Mutating a minibinder against a DUF3240 domain-containing protein

The starting design was a 94-residue minibinder modelled against the β-strands of a DUF3240 domain-containing protein from a Spirochaetaceae bacterium. All structures and effects described here came from computation, and none was measured experimentally.

Target sequence: MDVTRTEIIANRALEEDIIERLREHGVPPLYTKVPAVHGAGSSGERHGDHVWPEENVLFLFYTDGAVARTIVDVVRSIKRQYPDTGVKLYQYQVDAIVL

Starting design: GIDKKKVEEVVKEVIKGSPDPKDLKKLAVEFFKKFKDLGFDEVFIGPLDPEKNIFLLLVPNFNDDFPIKALEITFQVTKDGDVKDIEILIFKNN

This is the structural model for those sequences.
């Protein structure tokens, strides 16, 4: 069975907005949340020794393609509304093995 | 090339060199130094199970020409500062 894994890494300030908007768009509240996520990356590399200064939250979803596309659309809308606030989204195709 | 053995070596090296393996902000910086040398763009680390000291380390890459799209790593830090139960998923670019 084909499943899409969606990862949202977002500034913790957006946590409640993400949850509410996903609910409003009919995305089932079936996700894993990892709080207190810290990052470091190449954008700091361009300007030297920058660290991601704020705490993030990670959401992990395993859904069909239609729900996964809805999640992308919601997150894009959030990014347009808050363009200066950190949000990243990653998706991978995985297999769900029926036991 | 980058394989699971190399990734394990990085995890063990960073944790062994850390004076405080619970300082995730500092660990993110140290992991990024190592993974940047391997061609990755970012790392993210978070507490998957704080009571057992199990951590989740995500290592994405934004470059579609890079052979690896992301690494997902979980590992446990013992009370003695050793690393055990390293699990690695490699997501490849097609």
């Amino acid at each position: 069975m084909d499943v899409t894994r969606t990862e949202i890494i977002a500034n913790r300030a957006l946590e409640e907005d993400i949850i509410e908007r996903l609910r409003e768009h009919g995305v089932p509240p079936l996700y894993t949340k990892v709080p207190a996520v810290h990052g470091a990356g190449s954008s700091g590399e361009r300007h030297g020794d920058h660290v991601w200064p704020e705490e993030n939250v990670l959401f992990l979803f395993y859904t069909d393609g239609a729900v996964a596309r809805t999640i992308v659309d919601v997150v894009r809308s959030i990014k347009r509304q808050y363009p200066d606030t950190g949000v990243k989204l990653y998706q991978y195709q995985v297999d769900a093995i029926v036991l | 090339g980058i394989d699971k053995k190399k990734v394990e070596e990085v995890v063990k090296e960073v944790i062994k060199g850390s004076p405080d393996p619970k300082d995730l902000k500092k660990l993110a910086v140290e992991f990024f130094k190592k993974f940047k040398d391997l061609g990755f763009d970012e790392v993210f680390i978070g507490p998957l199970d704080p009571e057992k000291n199990i951590f989740l380390l995500l290592v994405p890459n934004f470059n579609d020409d890079f052979p690896i799209k992301a690494l997902e790593i979980t590992f446990q830090v013992t009370k003695d500062g050793d690393v055990k139960d390293i699990e690695i998923l490699i997501f490849k670019n097609n």

The binder's first strand paired with the target, with D41, V43 and I45 making backbone hydrogen bonds to target S42, A40 and H38. From this strand, E42 formed a salt bridge with target K88, and F44 lay against target I9, V37 and G39. The binder's second helix covered target H38 to G41 and V51, while its other strands and a loop reached target R5, L58, Y90 and Y92. This design served as the current lead until a variant outperformed it.

Trial 1 introduced K25E, which was expected to leave affinity about the same. On the binder's second helix, lysine had touched target V51, whereas glutamate rested against target H38 and P53. Neither formed a salt bridge, which may explain why the charge reversal mattered little.

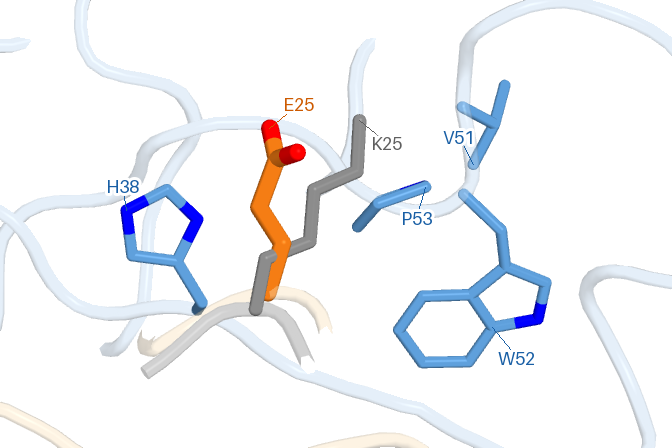
K25E near target H38, V51 and P53, with the old side chain gray, the new one orange and target residues blue. Here and below, any dashes link polar atoms that lie close in one sampled model; the text counts only contacts that most of the models share.

Trial 2 combined F32G and P47K and was expected to reduce affinity. The helical F32 had covered target A40 and G41, but glycine only grazed target S42. On the first strand, lysine loosened the contact that proline had made with target A36. Either loss could have been responsible, and glycine also tends to destabilize helices.

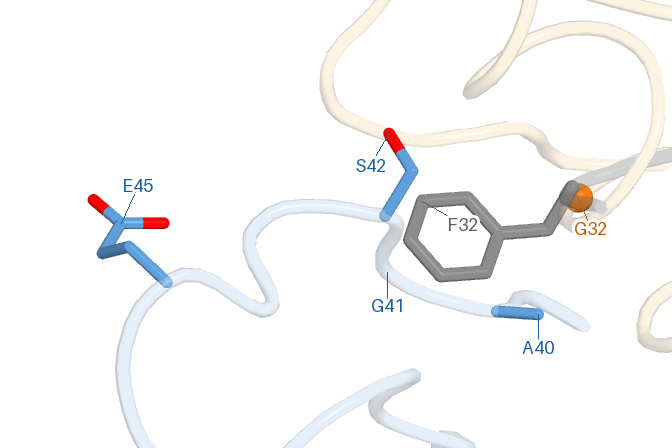
F32G beside target A40, G41 and S42.

Affinity was also expected to fall with L58N and V83I in trial 3. The binder's second-strand leucine had met target L58, and asparagine traded this nonpolar contact for a hydrogen bond to target E7. Position 83, on the fourth strand, made no lasting target contact with either side chain, so the lost packing was the likelier cause.

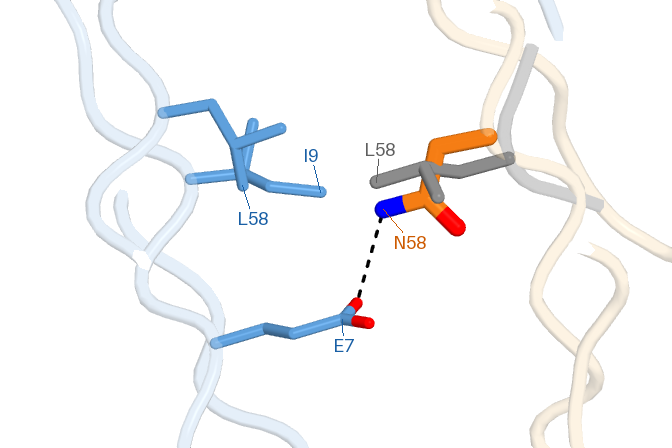
L58N among target E7, I9 and L58.

In trial 4, L48Y made no appreciable difference to expected affinity. This first-strand leucine had only brushed target V34, and tyrosine found no steady partner, so there was apparently little to lose.

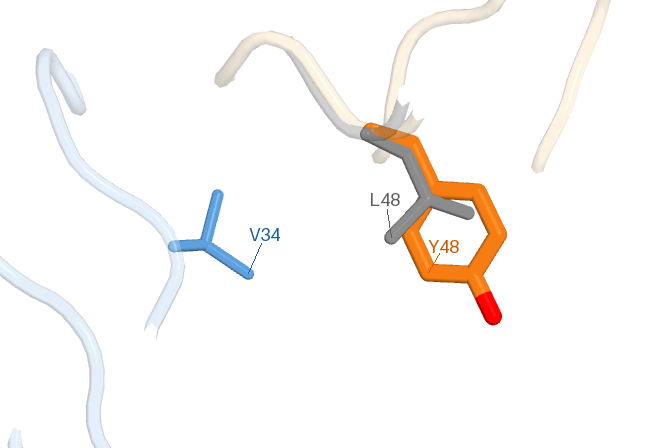
L48Y near target V34.

Trial 5 paired V43Y with F44W on the first strand, and the variant was expected to have reduced affinity. Y43 kept the backbone bond to target A40, while W44 retained the phenylalanine's contacts and extended to target W52 and K88. However, binder E42 lost its hold on target G41 and W52, and binder A28 left target G39. The larger rings may have crowded their neighbors.

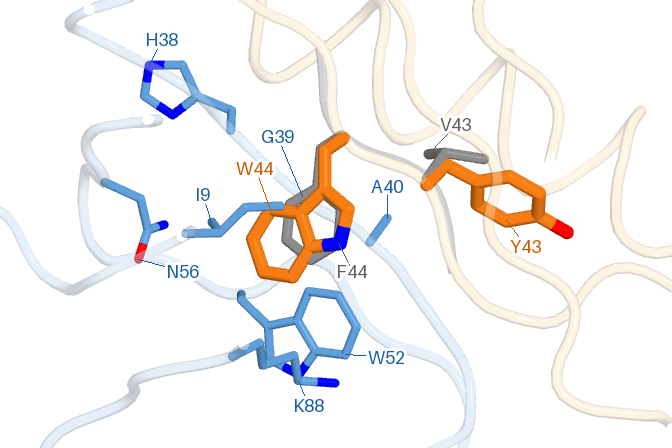
F44W and V43Y with target I9, G39, A40, W52 and K88.

E87S, in trial 6, left expected affinity essentially unchanged. Neither side chain at this fifth-strand position engaged the target consistently.

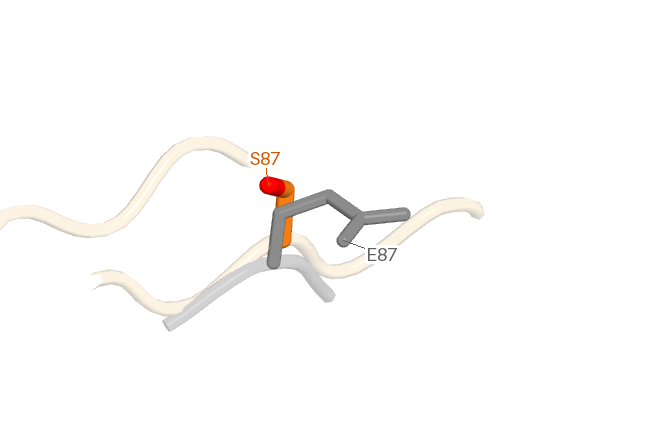
E87S, with no target residue close enough to be drawn.

Trial 7 made P60W and A70Y, with little net effect on expected affinity. Tryptophan on the second strand lay against target Y90, as proline had. Tyrosine on the third kept alanine's contact with target Y92 and added a hydrogen bond to target E7. These gains may have been offset as binder F62 left target Y90 and binder K69 left target Q91 and Y92.

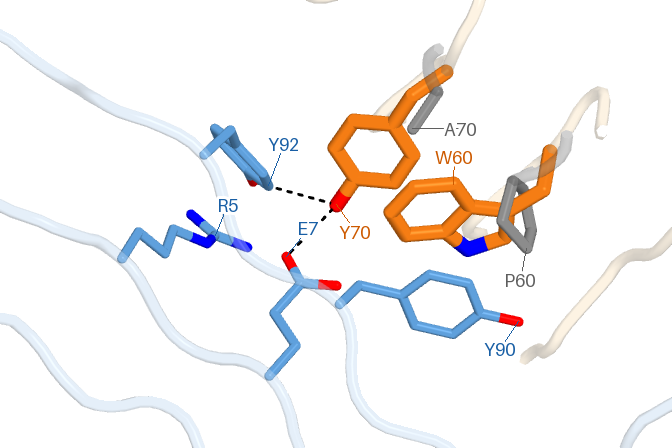
A70Y and P60W near target E7, Y90 and Y92.

With F44Y in trial 8, affinity was expected to remain much as before. The ring kept its place against target I9, V37 and G39, reached target W52 and hydrogen-bonded to target K88. Binder E42 meanwhile lost packing and its hydrogen bond to target W52, suggesting an even exchange.

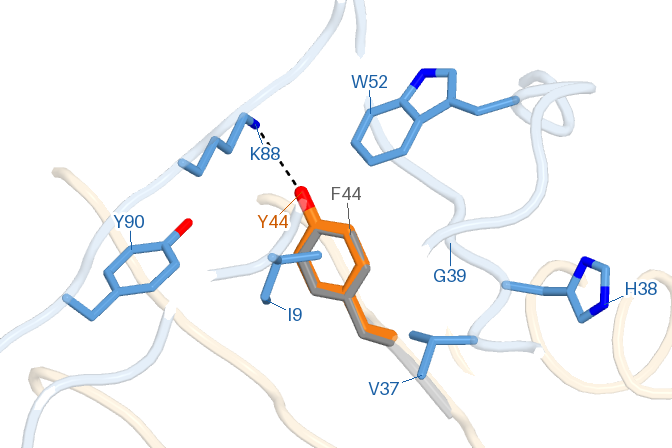
F44Y among target I9, V37, G39, W52 and K88.

Trial 9 tested L48M, for which no real change in affinity was expected. Methionine gave up leucine's faint contact with target V34, and binder E42 packed less against target K88. As with tyrosine, position 48 seemed peripheral.

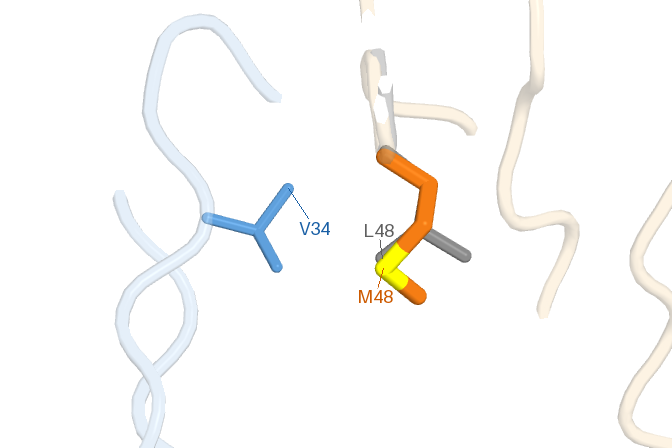
L48M near target V34.

The F44K mutation of trial 10 was expected to reduce affinity. Lysine touched target I9 and W52 but no longer covered target V37 and G39, and binder E42 and P60 also lost contacts. A flexible, charged chain was probably a poor substitute for a flat ring on this largely nonpolar patch near the positive target K88.

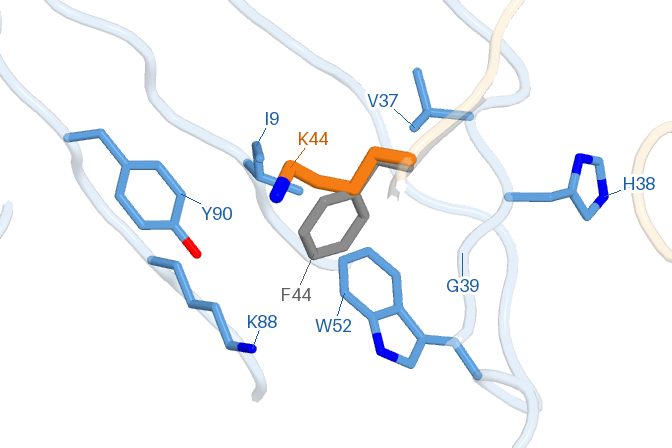
F44K among target I9, V37, G39, W52 and K88.

Trial 11 introduced E72D, which was expected to enhance affinity. On the third strand, glutamate had formed a salt bridge with target R5 but also approached the like-charged target E7. The shorter aspartate kept the bridge, settled against R5 and avoided E7, plausibly easing repulsion in this setting. The variant became the current lead.

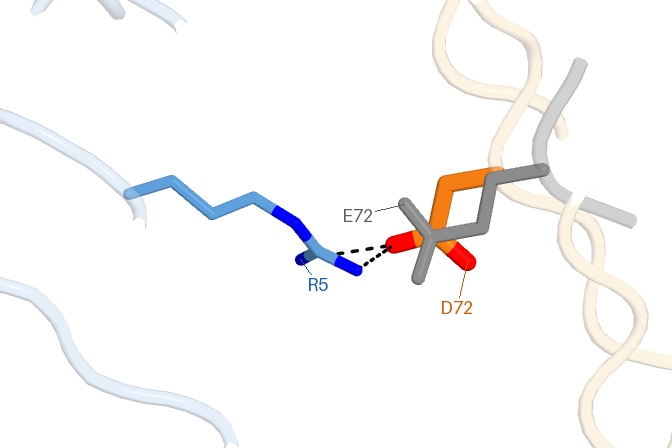
E72D beside target R5.

G46D and L56M together, in trial 12, were expected to reduce affinity sharply. The binder could no longer be placed reliably on the target, so new contacts could not be assigned. First-strand G46 had lain near target V34, A36 and V37, and second-strand L56 near target V34, L58 and L60. An acid replacing glycine might have disrupted the strand pairing, but the mutations were not tested separately.

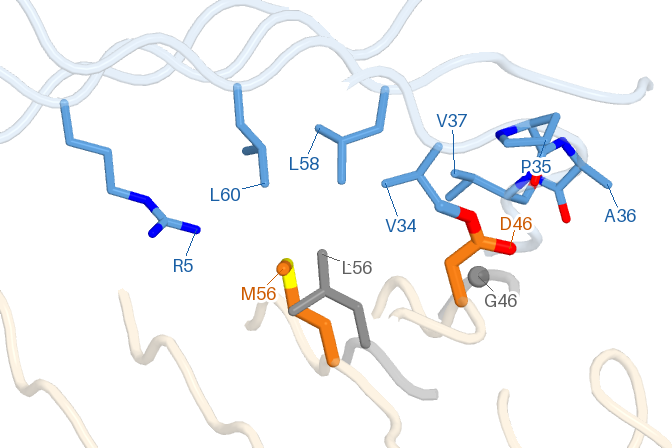
G46D and L56M near target V34, A36, V37, L58 and L60.

Enhanced affinity was expected from K25E and P60I in trial 13, and both passed into the current lead. Position 25 touched target H38 before and after, and position 60 likewise stayed on target Y90, so the contacts did not explain the gain. Isoleucine generally suits a strand better than proline, and K25E alone had been neutral earlier, but P60I was never isolated.

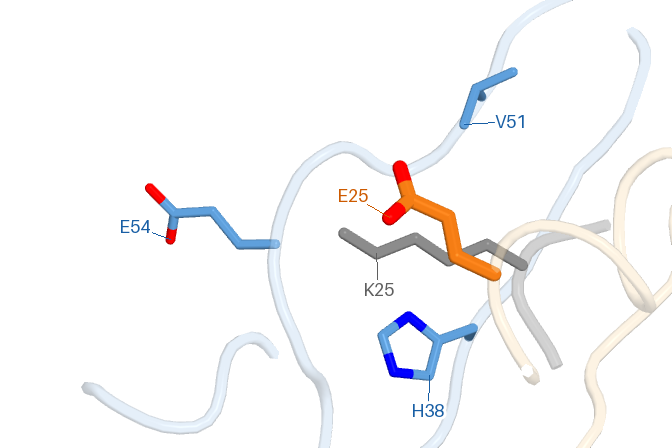
K25E near target H38, V51 and E54.

Trial 14 brought V43L and P47W into the first strand and was expected to reduce affinity. Leucine preserved the backbone bond to target A40, but tryptophan only skimmed target V34 and A36, where proline had fitted against target P35 and A36. Binder A28 lost target H38, and binder E42 lost its hydrogen bond to target W52. Larger residues may have fitted this strand poorly.

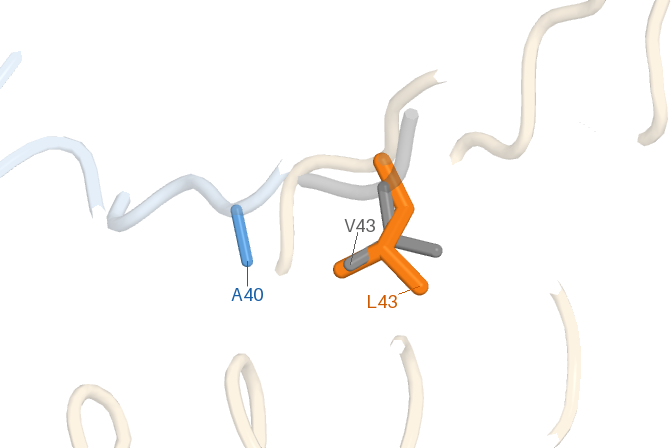
V43L beside target A40.

In trial 15, L56I with A70G was expected to enhance affinity. Leucine had made only glancing contacts with target L58 and L60, whereas isoleucine sat firmly against target V34 and L58. Glycine largely gave up alanine's contact with target Y92, while binder L58 reached target E7 and binder F62 reached target S43. The pair may have let the sheet seat more closely, and both were carried into the current lead.

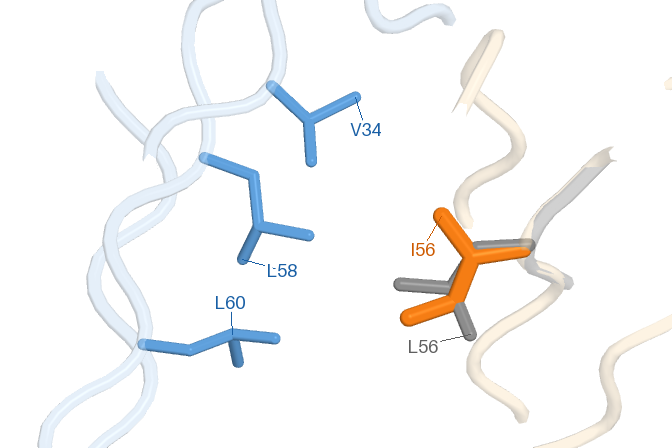
L56I among target V34, L58 and L60.

Trial 16, with V29E and D72E, produced little change in expected affinity. On the helix, valine's contact with target V51 gave way to a faint one with target A40, and binder E25 also left V51. The restored E72 kept both the packing and the salt bridge with target R5, this time without a close approach to target E7. Aspartate's earlier advantage may therefore have depended on its surroundings.

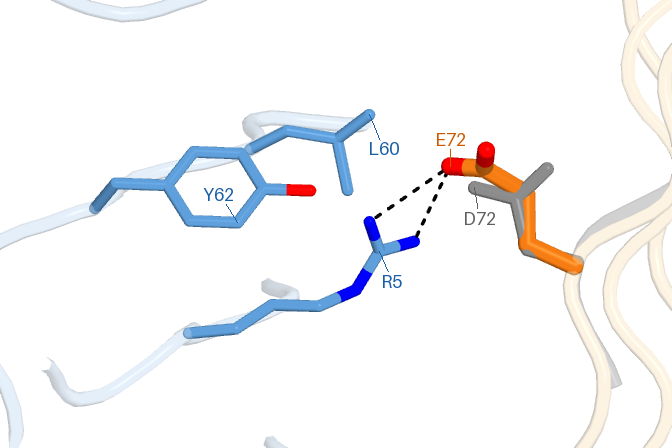
D72E near target R5, L60 and Y62.

I60K and D64P were expected to leave affinity about level in trial 17. Like isoleucine, lysine lay along target Y90, and it added a salt bridge to target E7 and a hydrogen bond to target Y92. Position 64, in a loop, remained out of steady contact. Binder L58 and F62 lost target E7 and S43, respectively, which may have balanced the gains.

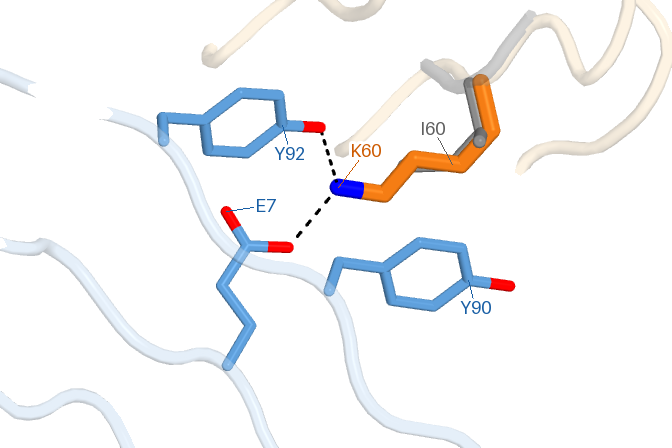
I60K with target E7, Y90 and Y92.

Trial 18 combined E25R and L58K, and a large reduction in affinity was expected. Arginine kept target H38 but lost target V51. Lysine abandoned target L58 for target I9 and Y90, a salt bridge with target E7 and a hydrogen bond to target Y92. Binder E42 and F62 lost target Y90, and binder D72 came close to the like-charged target E7. As with asparagine, polar bonds at position 58 seemed not to repay the lost leucine, although E25R could have contributed.

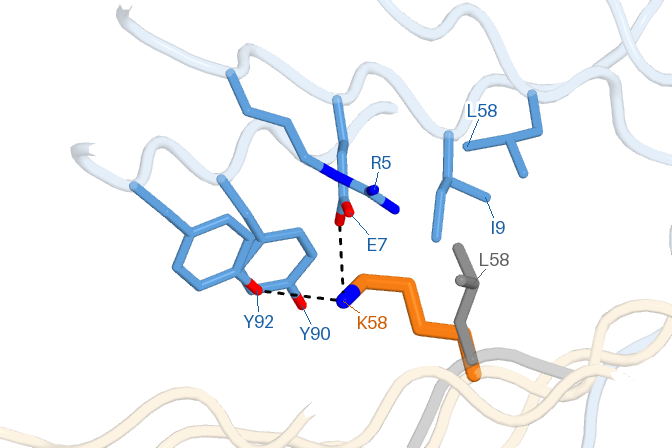
L58K among target E7, I9, L58, Y90 and Y92.

For F55I and I60K in trial 19, expected affinity hardly moved. Second-strand position 55 had no steady target partner either way. K60 again kept target Y90 and bonded to target E7 and Y92, while binder L24, E25 and L58 shed contacts. Once more, added polar bonds brought no evident net benefit.

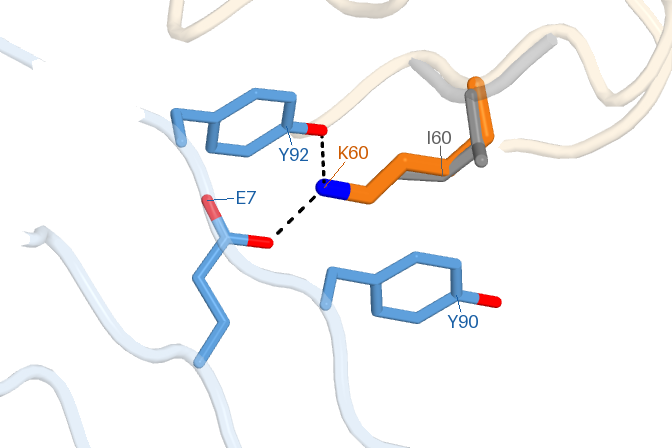
I60K beside target E7, Y90 and Y92.

The best design was the lead from trial 15, carrying K25E, L56I, P60I, A70G and E72D. Its interface was confidently modelled, and it was expected to have much greater affinity than the starting design.

Final design: GIDKKKVEEVVKEVIKGSPDPKDLEKLAVEFFKKFKDLGFDEVFIGPLDPEKNIFILLVINFNDDFPIKGLDITFQVTKDGDVKDIEILIFKNN

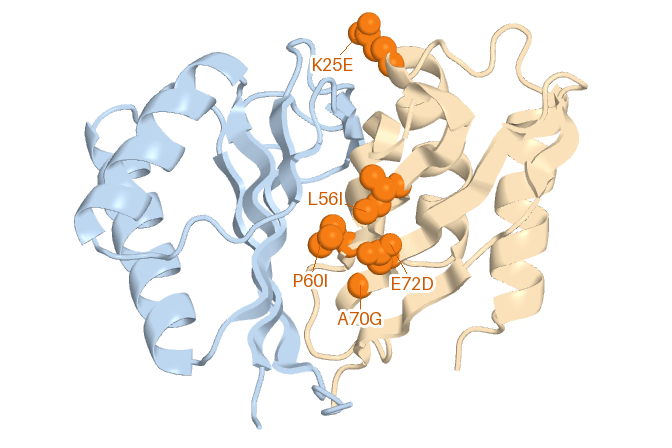
The final complex, with the target pale blue, the binder pale orange and side chains that differ from the start as orange spheres.

Overall, the predictions favored a binder whose first strand paired with target H38, A40 and S42, with E42 engaging target K88 and W52 and phenylalanine or tyrosine at 44 covering target I9, V37 and G39. Beside target V34 and L58, they favored nonpolar I56 and L58 on the binder. They also favored an acid at binder position 72, facing target R5 and clear of target E7. Isoleucine or lysine at binder position 60 suited target Y90, while positions 48 and 87 tolerated the changes tried.

The predictions argued against lysine at binder position 44. Less certainly, because the mutations came in pairs, they argued against polar residues at 58, extra bulk at 43, tryptophan at 44, and replacing F32, G46 or P47. Extra polar bonds to target E7 gave no predicted advantage in the variants tried, all of which lost existing packing.